Our target is the phosphoserine phosphatase SerB from Lactobacillales, and our binder is a nanobody, each numbered sequentially along the chain shown.

Target sequence: MKKVKGLLVMDVDSTLIMEEGIDLLGEEAGVGEQVASITERAMRGELDFEEALRERVALLKGLPETVLDTILGRIHFTPGAKELVAELHKRGYKVAVVSGGFHQTVDILAERLNLDYVKANHLEIINGKLTGRVLGE

Starting nanobody: EVQLVESGGGQVETGGSLRLSCQASGSTLSDYSMAWFRQRPGKEREFVATILRRNGITTYGSSVKGRFTISRDNAKSTVYLQMNSLKPEDTAVYYCYAYGLRSSSWGQGTQVTVSS

Folding the sequences together gives this model.
């Protein structure tokens, strides 16, 4: 086993991919403007990060879980992202992502990028539909 | 559609160990990432551990890291949660959760009670 030289921790949205996953979900649900409004309030300091996440996900209540596959088809890797991970592995590093997004989509992106560790939230899904709640730590 | 049945819950003293199992049927387990969640009395469900479908990457909640281990045996269509160094605050209903691209499923839950 080769010795691991270190661990690089990266974000996913707008870092390894071109898009923000929550924005894509909001568009599919027809609530894109409402999602954007909550994001603006959070950036102005009117909501903390966890409150903003919960409020945005609440707008997705009732959306069929198949929307997750739809938004995955709309995601594009940042140019050079796969090559960066491959080069870091070649140099003996492991690569982790910590994402404010959701394991339902981030797990697939991690497979495609050949990542070593993934930490994200979970969307609560019951009977094939999003409940509007986040399951996290 | 995948169906999940948990087993292995029960009562155990502080410091003890339990191993939970989650038996899957109706679909190929290797197509799913698998997770354990728990619900303590009066609390929301909280994340315990996940194991990704293809690469086997594991992630743990901070309160269980170092004490719990998630694993899977695709040949037996089973996911496990090895729980060591149990504490009274680990008392909860433990749920198995399978999620893939187009479908997901929850188990019925199994009760774990840790007594002092």
């Amino acid at each position: 086993m080769k010795k691991v030289k270190g661990l690089l921790v990266m974000d996913v949205d707008s870092t390894l991919i071109m898009e923000e996953g929550i924005d894509l979900l909001g568009e599919e649900a027809g609530v894109g403007e409402q999602v954007a409004s909550i994001t603006e309030r959070a950036m102005r300091g009117e909501l903390d990060f966890e409150e903003a996440l919960r409020e945005r996900v609440a707008l997705l209540k009732g959306l069929p879980e198949t929307v997750l596959d739809t938004i995955l088809g709309r995601i594009h890797f940042t140019p050079g992202a796969k090559e960066l991970v491959a080069e870091l592995h070649k140099r003996g590093y492991k690569v982790a992502v910590v994402s404010g997004g959701f394991h339902q989509t981030v797990d697939i992106l991690a497979e495609r990028l050949n990542l070593d560790y993934v930490k994200a939230n979970h969307l609560e899904i019951i009977n094939g539909k999003l409940t509007g709640r986040v399951l996290g730590e | 559609e995948v169906q999940l049945v948990e087993s292995g819950g029960g009562q155990v003293e502080t410091g003890g160990s339990l191993r939970l199992s989650c038996q899957a049927s109706g679909s190929t387990l290797s197509d799913y990432s698998m997770a354990w969640f728990r619900q303590r009395p009066g609390k929301e469900r909280e994340f315990v551990a996940t194991i990704l479908r293809r690469n086997g990457i594991t992630t743990y909640g901070s309160s269980v890291k170092g004490r719990f281990t998630i694993s899977r045996d695709n040949a037996k269509s089973t996911v496990y949660l090895q729980m060591n160094s149990l504490k009274p605050e680990d008392t909860a209903v433990y749920y198995c959760y399978a999620y893939g691209l187009r479908s997901s499923s929850w188990g019925q839950g199994t009760q774990v009670t840790v007594s002092s």

Everything here, structures and binding effects alike, was computed from models rather than measured, so take each effect as a prediction.

Round one made a single change in the binder's second CDR loop, Asn55 to Met. In the starting design, our first reference, Asn55 made only light contact with the target's Glu111 and Leu115. Predicted affinity was lower with Met, so the starting design stayed the reference. The odd part is that the modelled contacts grew: Met55 lay against the target's Ala110, Glu111 and Leu115, and the binder's Arg53 also reached Ile108. The contacts don't explain the loss.

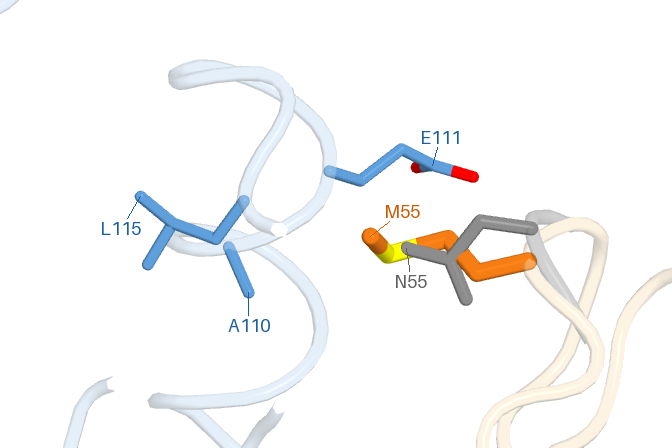
Close-up of Asn55 to Met, with the old side chain in gray, the new one in orange and the target's Ala110, Glu111 and Leu115 in blue. These views use one predicted model apiece and draw its polar contacts as dashes; some don't hold up in repeat predictions, and the text doesn't count them.

The next round paired two changes: Leu52 to Ile in CDR2, and Tyr99 to Gln in CDR3. Leu52 sat against the target's Asp107 and Val118. Tyr99 was busier, lying against His103, Gln104, Asp107 and His122 while hydrogen bonding to Asp107 and His122. The pair came out with much lower predicted affinity, and the reference was unchanged. The model gave no dependable placement for either new side chain. Gln can still hydrogen bond but has no aromatic ring, which may have mattered, though this round alone couldn't separate the two changes.

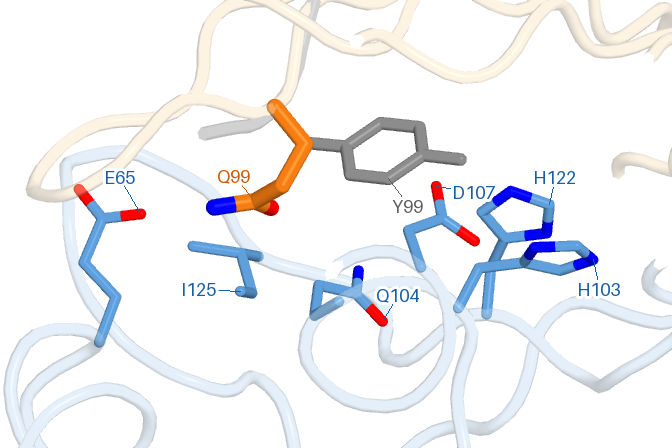
Close-up of Tyr99 to Gln, laid onto the earlier design's pose, with the target's Glu65, His103, Gln104, Asp107, His122 and Ile125.

Then came Ile57 to His, at the far end of CDR2. Ile57 rested on the target's Asp116 and Tyr117, in and just after a loop. Predicted affinity was much lower, and we kept the reference. His57 couldn't be placed reliably, so we have no new contacts to read. A plausible reason is that a compact, greasy side chain had given way to a flatter, more polar ring.

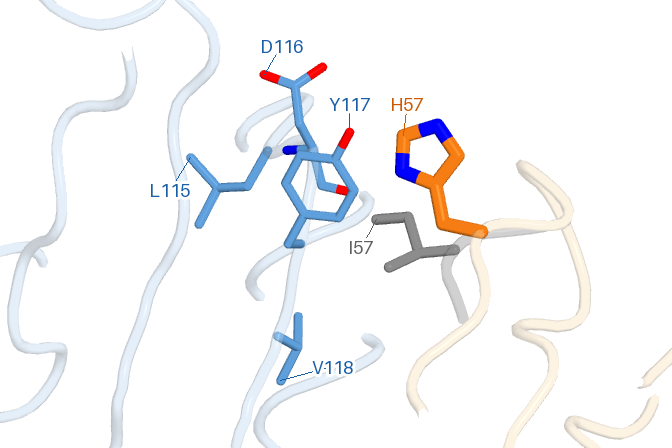
Close-up of Ile57 to His, with the target's Leu115, Asp116, Tyr117 and Val118.

We moved to CDR3 for Ser104 to Arg. Ser104 is small, and it held the target's Glu65 twice, with one hydrogen bond from its backbone and one from its side chain. You might expect a positive charge to like a glutamate. Even so, predicted affinity was much lower with Arg, and the reference stood. The modelled position of Arg104 wasn't trustworthy; my inference is that its bulk didn't suit a place where a small residue had fitted closely.

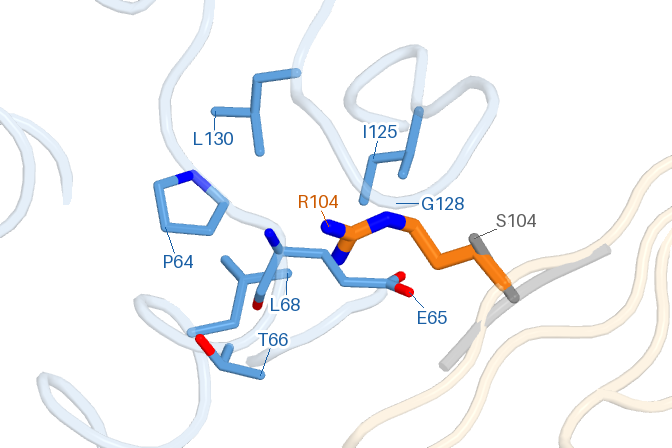
Close-up of Ser104 to Arg, laid onto the earlier design's pose, with the target's Pro64, Glu65, Thr66, Leu68, Ile125, Gly128 and Leu130.

The following round changed Leu101 to Phe, also in CDR3. Leu101 sat against the target's Ile108, one greasy side chain on another. Phe is greasy too, yet the model put predicted affinity much lower, and the reference held. No reliable position emerged for Phe101. Since the greasy character was kept, the larger, flat ring is the likelier problem.

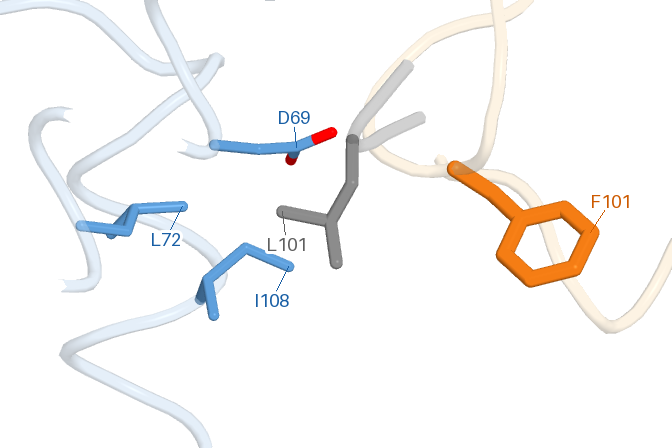
Close-up of Leu101 to Phe, with the target's Asp69, Leu72 and Ile108.

Back in CDR2, the next change was Arg53 to Ser. Arg53 lay along the target's Glu111 and formed a salt bridge with it, so this change gave up a charge pair for a short, neutral side chain. Predicted affinity was higher, and the Ser53 design became the new reference. Ser53 hydrogen bonded to Glu111 through both its backbone and its side chain. Next door, Arg54 added a backbone hydrogen bond to Glu111, Asn55 settled against that same residue, and Leu101 reached Leu68. One bond went missing, from Tyr97 to Gln104. Perhaps a small polar residue simply fitted better here, with Arg54 still supplying positive charge near Glu111.

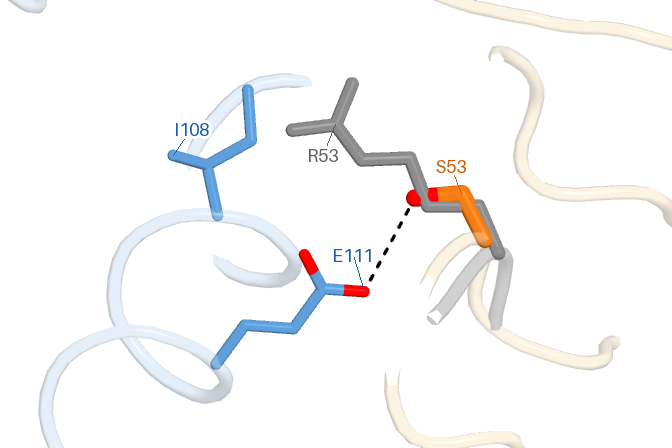
Close-up of Arg53 to Ser, with the target's Ile108 and Glu111.

Working from that reference, another round combined Ser53 to Arg, which restored the original residue, with Tyr99 to Gln. Ser53 was hydrogen bonded to the target's Glu111; Tyr99 lay against His103, Gln104 and His122 and hydrogen bonded to Asp107 and His122. Together they gave much lower predicted affinity, and the reference didn't move. Neither new side chain had a dependable position. The starting design had tolerated Arg53, so the loss of Tyr99's ring is the stronger suspect, but the pairing leaves that unproven.

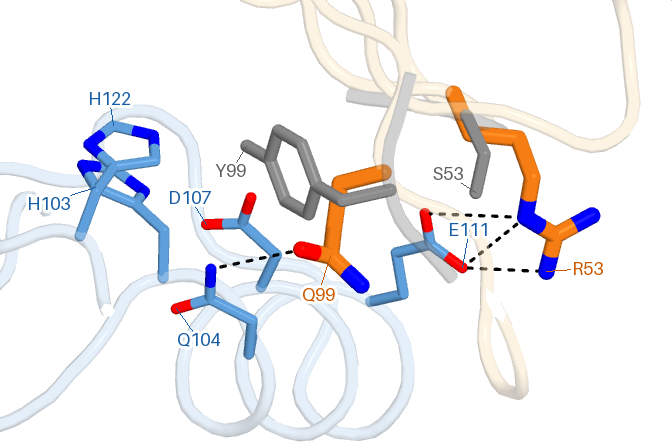
Close-up of Tyr99 to Gln and Ser53 to Arg, with the target's His103, Gln104, Asp107, Glu111 and His122.

Ile57 came up again, this time changed to Phe. In the current reference it touched the target's Asp116, Tyr117 and Val118. The computed result was much lower predicted affinity, so Ile57 stayed. Phe57 had no clear modelled placement. His had failed here as well, and Phe is greasy where His is polar, so greasiness alone evidently wasn't enough; the compact shape of Ile probably counted too.

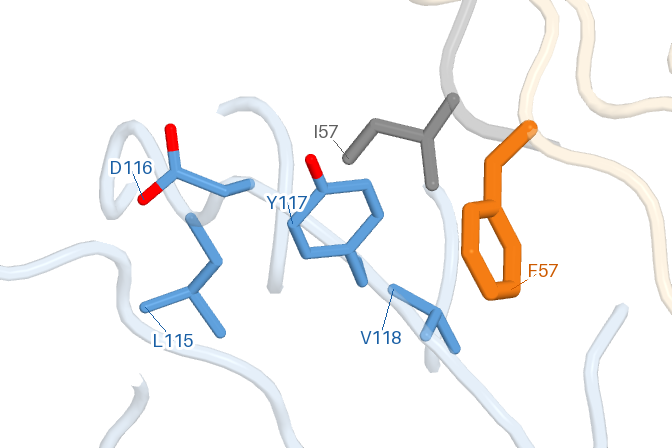
Close-up of Ile57 to Phe, with the target's Leu115, Asp116, Tyr117 and Val118.

Next was Tyr97 to Phe in CDR3, a change that removes one hydroxyl group and keeps the ring. Tyr97 made only slight contact with the target's Gln104, Leu123 and Ile125 in this reference. For so small an edit the effect was large: predicted affinity was much lower, and the reference remained. Phe97 couldn't be positioned with confidence. The hydroxyl is the only thing Phe lacks, so losing its polar character is the natural suspect.

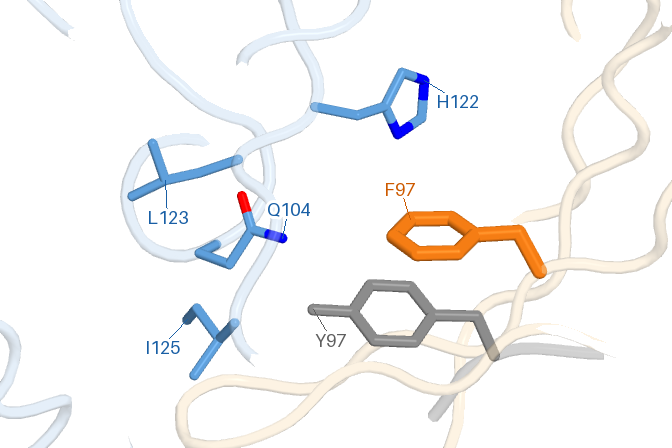
Close-up of Tyr97 to Phe, with the target's Gln104, His122, Leu123 and Ile125.

The same Tyr97 to Phe change then returned alongside Arg102 to Asn. Arg102, also in CDR3, lay against the target's Asp69 and formed a salt bridge with it. This pair, too, had much lower predicted affinity, and nothing was carried forward. The poses of both new residues were uncertain. Asn has no charge to offer Asp69, which may have hurt, but Tyr97 to Phe had already been enough for a large drop, so we learned little about Arg102 itself.

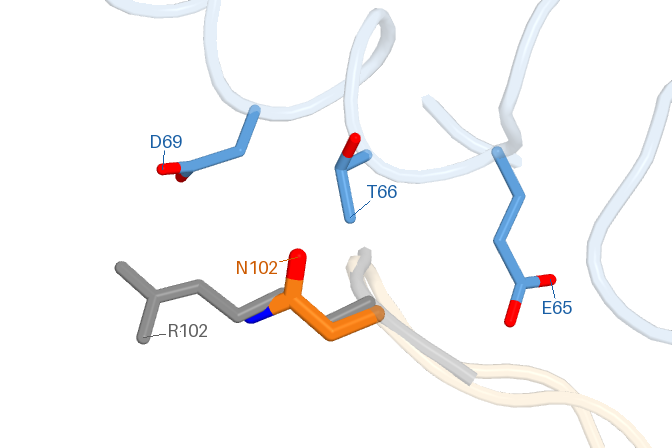
Close-up of Arg102 to Asn, with the target's Glu65, Thr66 and Asp69.

Another double change followed, Leu52 to Met and Tyr99 to Thr. Leu52 sat against the target's Asp107, while Tyr99 kept its contacts with His103, Gln104 and His122 and its hydrogen bonds to Asp107 and His122. Predicted affinity was again much lower, and the reference survived. The model settled on no firm placement for either residue. Thr does carry a hydroxyl, but it has no aromatic ring, and that fits what we saw with Gln at 99. Met52's share is unknown.

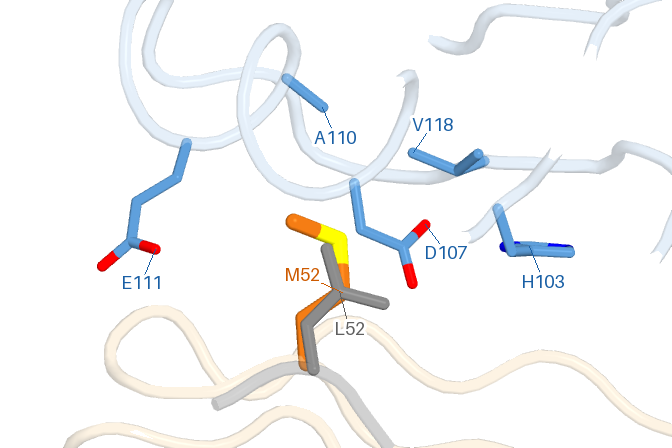
Close-up of Leu52 to Met, with the target's His103, Asp107, Ala110, Glu111 and Val118.

Asn55 was next, changed to Tyr. It now lay against the target's Glu111. The prediction was much lower affinity, and Asn55 was retained. We had no trustworthy contacts for Tyr55. Met had also done worse here, so a bulkier side chain seems unwelcome, at least in the two forms tried.

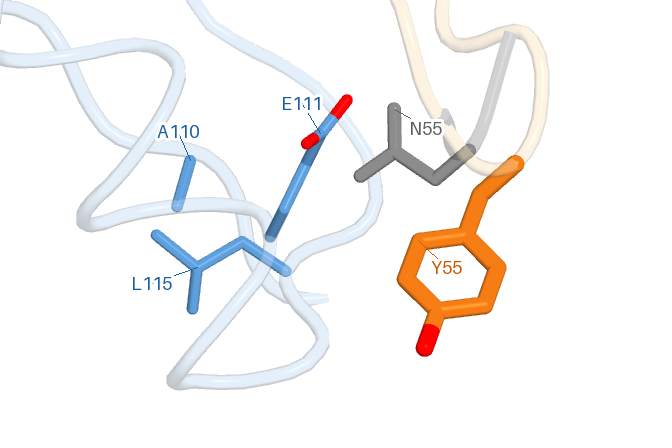
Close-up of Asn55 to Tyr, with the target's Ala110, Glu111 and Leu115.

Then Leu52 to Ile was combined with Ser103 to Asn. Leu52 touched the target's Asp107, and Ser103, in CDR3, only grazed Glu65. Predicted affinity was higher, and this double change became the new reference. Ile52 sat against both Asp107 and Val118. Asn103 hydrogen bonded to Glu65 through its backbone, not its side chain. Elsewhere, Tyr97's side chain hydrogen bonded to the backbones of Leu123 and Ile125, and Ser104 rested on Ile125. The extra contacts in CDR3 may account for the gain, but we can't divide the credit between the two changes.

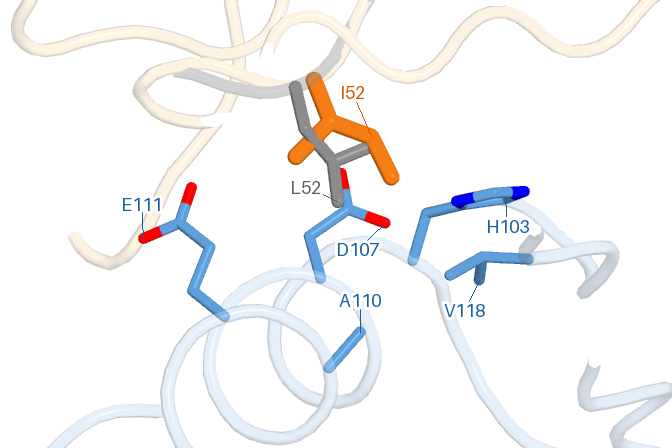
Close-up of Leu52 to Ile, with the target's His103, Asp107, Ala110, Glu111 and Val118.

With that as the reference, a round changed Ser53 to Gln and Ser104 to Arg. Ser53 hydrogen bonded to the target's Glu111. Ser104 held Glu65 through backbone and side chain, and also touched Ile125. The pair left predicted affinity much lower, and the reference was kept. Neither replacement could be placed reliably. Arg104 had already failed alone, and its size remains the simplest explanation; Gln53 wasn't judged separately.

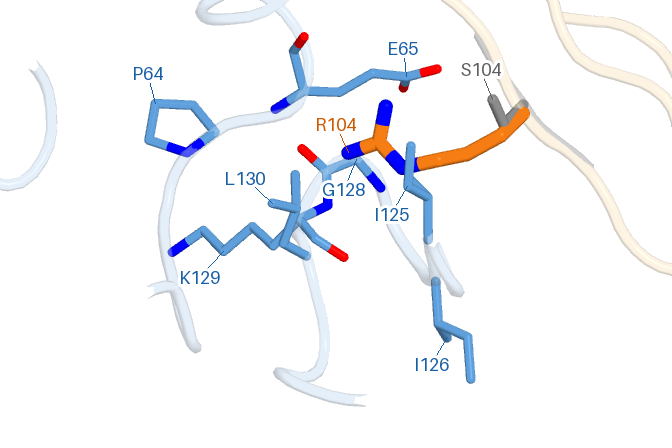
Close-up of Ser104 to Arg, laid onto the earlier design's pose, with the target's Pro64, Glu65, Ile125, Ile126, Gly128, Lys129 and Leu130.

Next came Ile52 to Tyr with Asn103 to Thr. Ile52 lay against the target's Asp107 and Val118, and Asn103 gave Glu65 its backbone hydrogen bond. Much lower predicted affinity was the verdict, so both original residues stayed. Their replacements had no settled pose. A large ring in place of compact Ile52 could well be at fault, though Thr103 may have contributed.

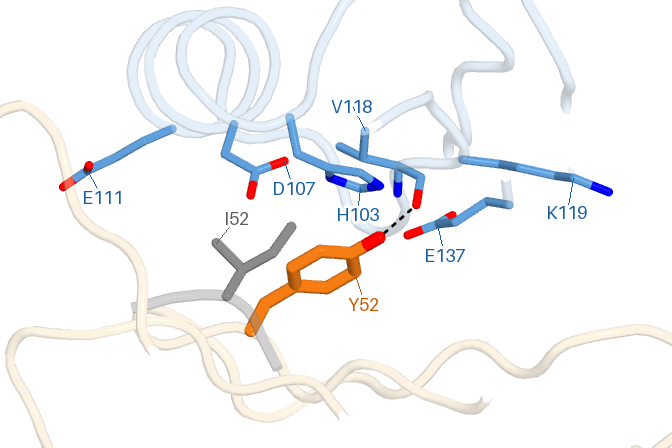
Close-up of Ile52 to Tyr, with the target's His103, Asp107, Glu111, Val118, Lys119 and Glu137.

Leu101 to Asp followed. By now Leu101 sat among the target's Leu68, Asp69, Leu72 and Ile108. Predicted affinity was much lower, and Leu101 was kept. Asp101 had no dependable placement, but the chemistry is unfavorable on its face: a negative charge among greasy side chains, with the target's own Asp69 nearby.

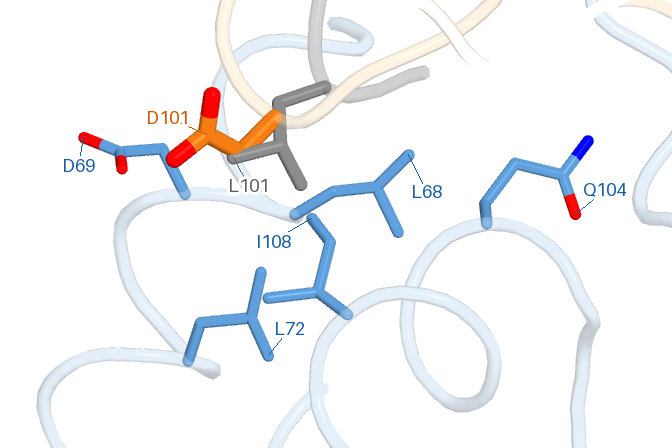
Close-up of Leu101 to Asp, with the target's Leu68, Asp69, Leu72, Gln104 and Ile108.

Another pair was Ala35 to His in CDR1 and Gly100 to Ser in CDR3. Ala35 brushed the target's His122; Gly100 made faint contact with Glu65, Leu68 and Gln104. Predicted affinity was much lower, and the reference stayed put. This time there were contacts to inspect. His35 did hydrogen bond to His122, but Ser100 held nothing steadily, and the binder lost Ser33's bond to Asp107, Ile52's contact with Val118 and Tyr97's bond to the Leu123 backbone. The added bulk may have disturbed these neighbors; which change did so is unclear.

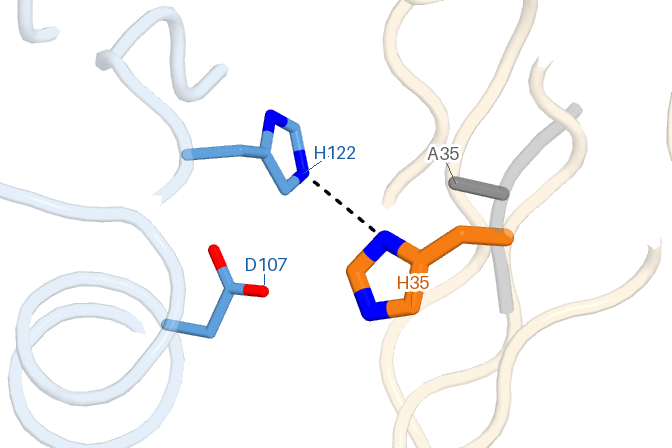
Close-up of Ala35 to His, with the target's Asp107 and His122.

The last round changed Asn103 to Tyr. Asn103 was supplying its backbone hydrogen bond to the target's Glu65. With Tyr, predicted affinity was much lower, and the reference was final. Tyr103 only skimmed Glu65, without that bond. Tyr97 lost its bond to the Ile125 backbone, Tyr99 its bond to His122, and Ser104 its contact with Ile125. A large ring probably didn't fit where the smaller Asn had.

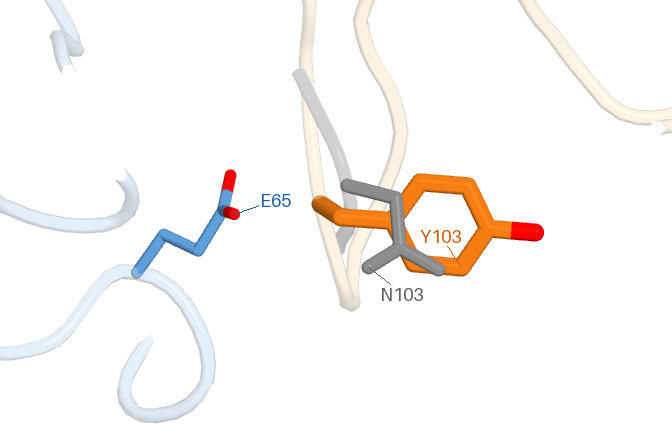
Close-up of Asn103 to Tyr, with the target's Glu65.

So the best design overall carried three changes from the start, Leu52 to Ile, Arg53 to Ser and Ser103 to Asn, and its predicted affinity was much higher than the starting design's. Confidence in its modelled interface was only moderate.

Final nanobody: EVQLVESGGGQVETGGSLRLSCQASGSTLSDYSMAWFRQRPGKEREFVATIISRNGITTYGSSVKGRFTISRDNAKSTVYLQMNSLKPEDTAVYYCYAYGLRNSSWGQGTQVTVSS

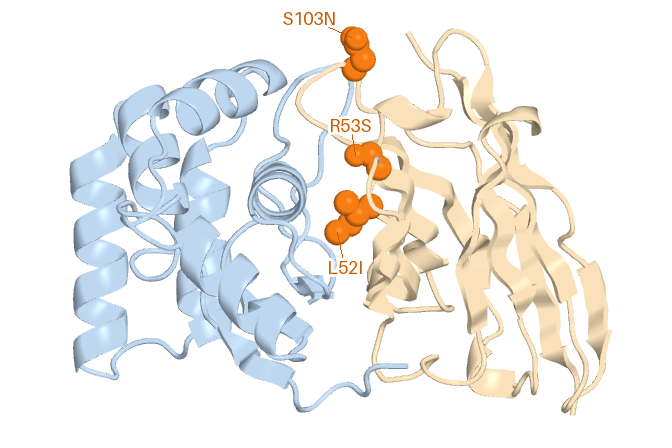
The whole final complex, with the target in pale blue, the binder in pale orange and the side chains that differ from the start as orange spheres.

What, then, did this target want from a binder, according to these predictions? In CDR3, they favored Tyr97 with its hydroxyl, since Phe alone brought a large loss. They favored a compact, greasy Leu101 against Leu68, Leu72 and Ile108, and neither a ring nor a negative charge there. They favored a small Ser104 beside Glu65, not Arg, and Asn103 rather than Tyr. Tyr99 looked important for its ring and its bonds to Asp107 and His122, but it was only ever changed alongside something else, so hold that more loosely.

In CDR2, the predictions favored Ile57 over either ring tried, Asn55 over Met or Tyr, and Ser53 over Arg facing Glu111. Ile52 was part of a winning pair, so its own value is unproven. Charge seemed useful where it met its opposite: Arg54 with Glu111, Arg102 with Asp69, and Glu44 with Arg133. Of those three, only Arg102 was ever changed, and never alone. Ser33, Phe37, Phe47, Thr59 and Trp106 also made contacts in the final model and were never tested; keeping them is the cautious choice. Above all, the predictions warned against adding bulk to this closely fitted surface, even when the new side chain appeared to offer more contact or a matching charge.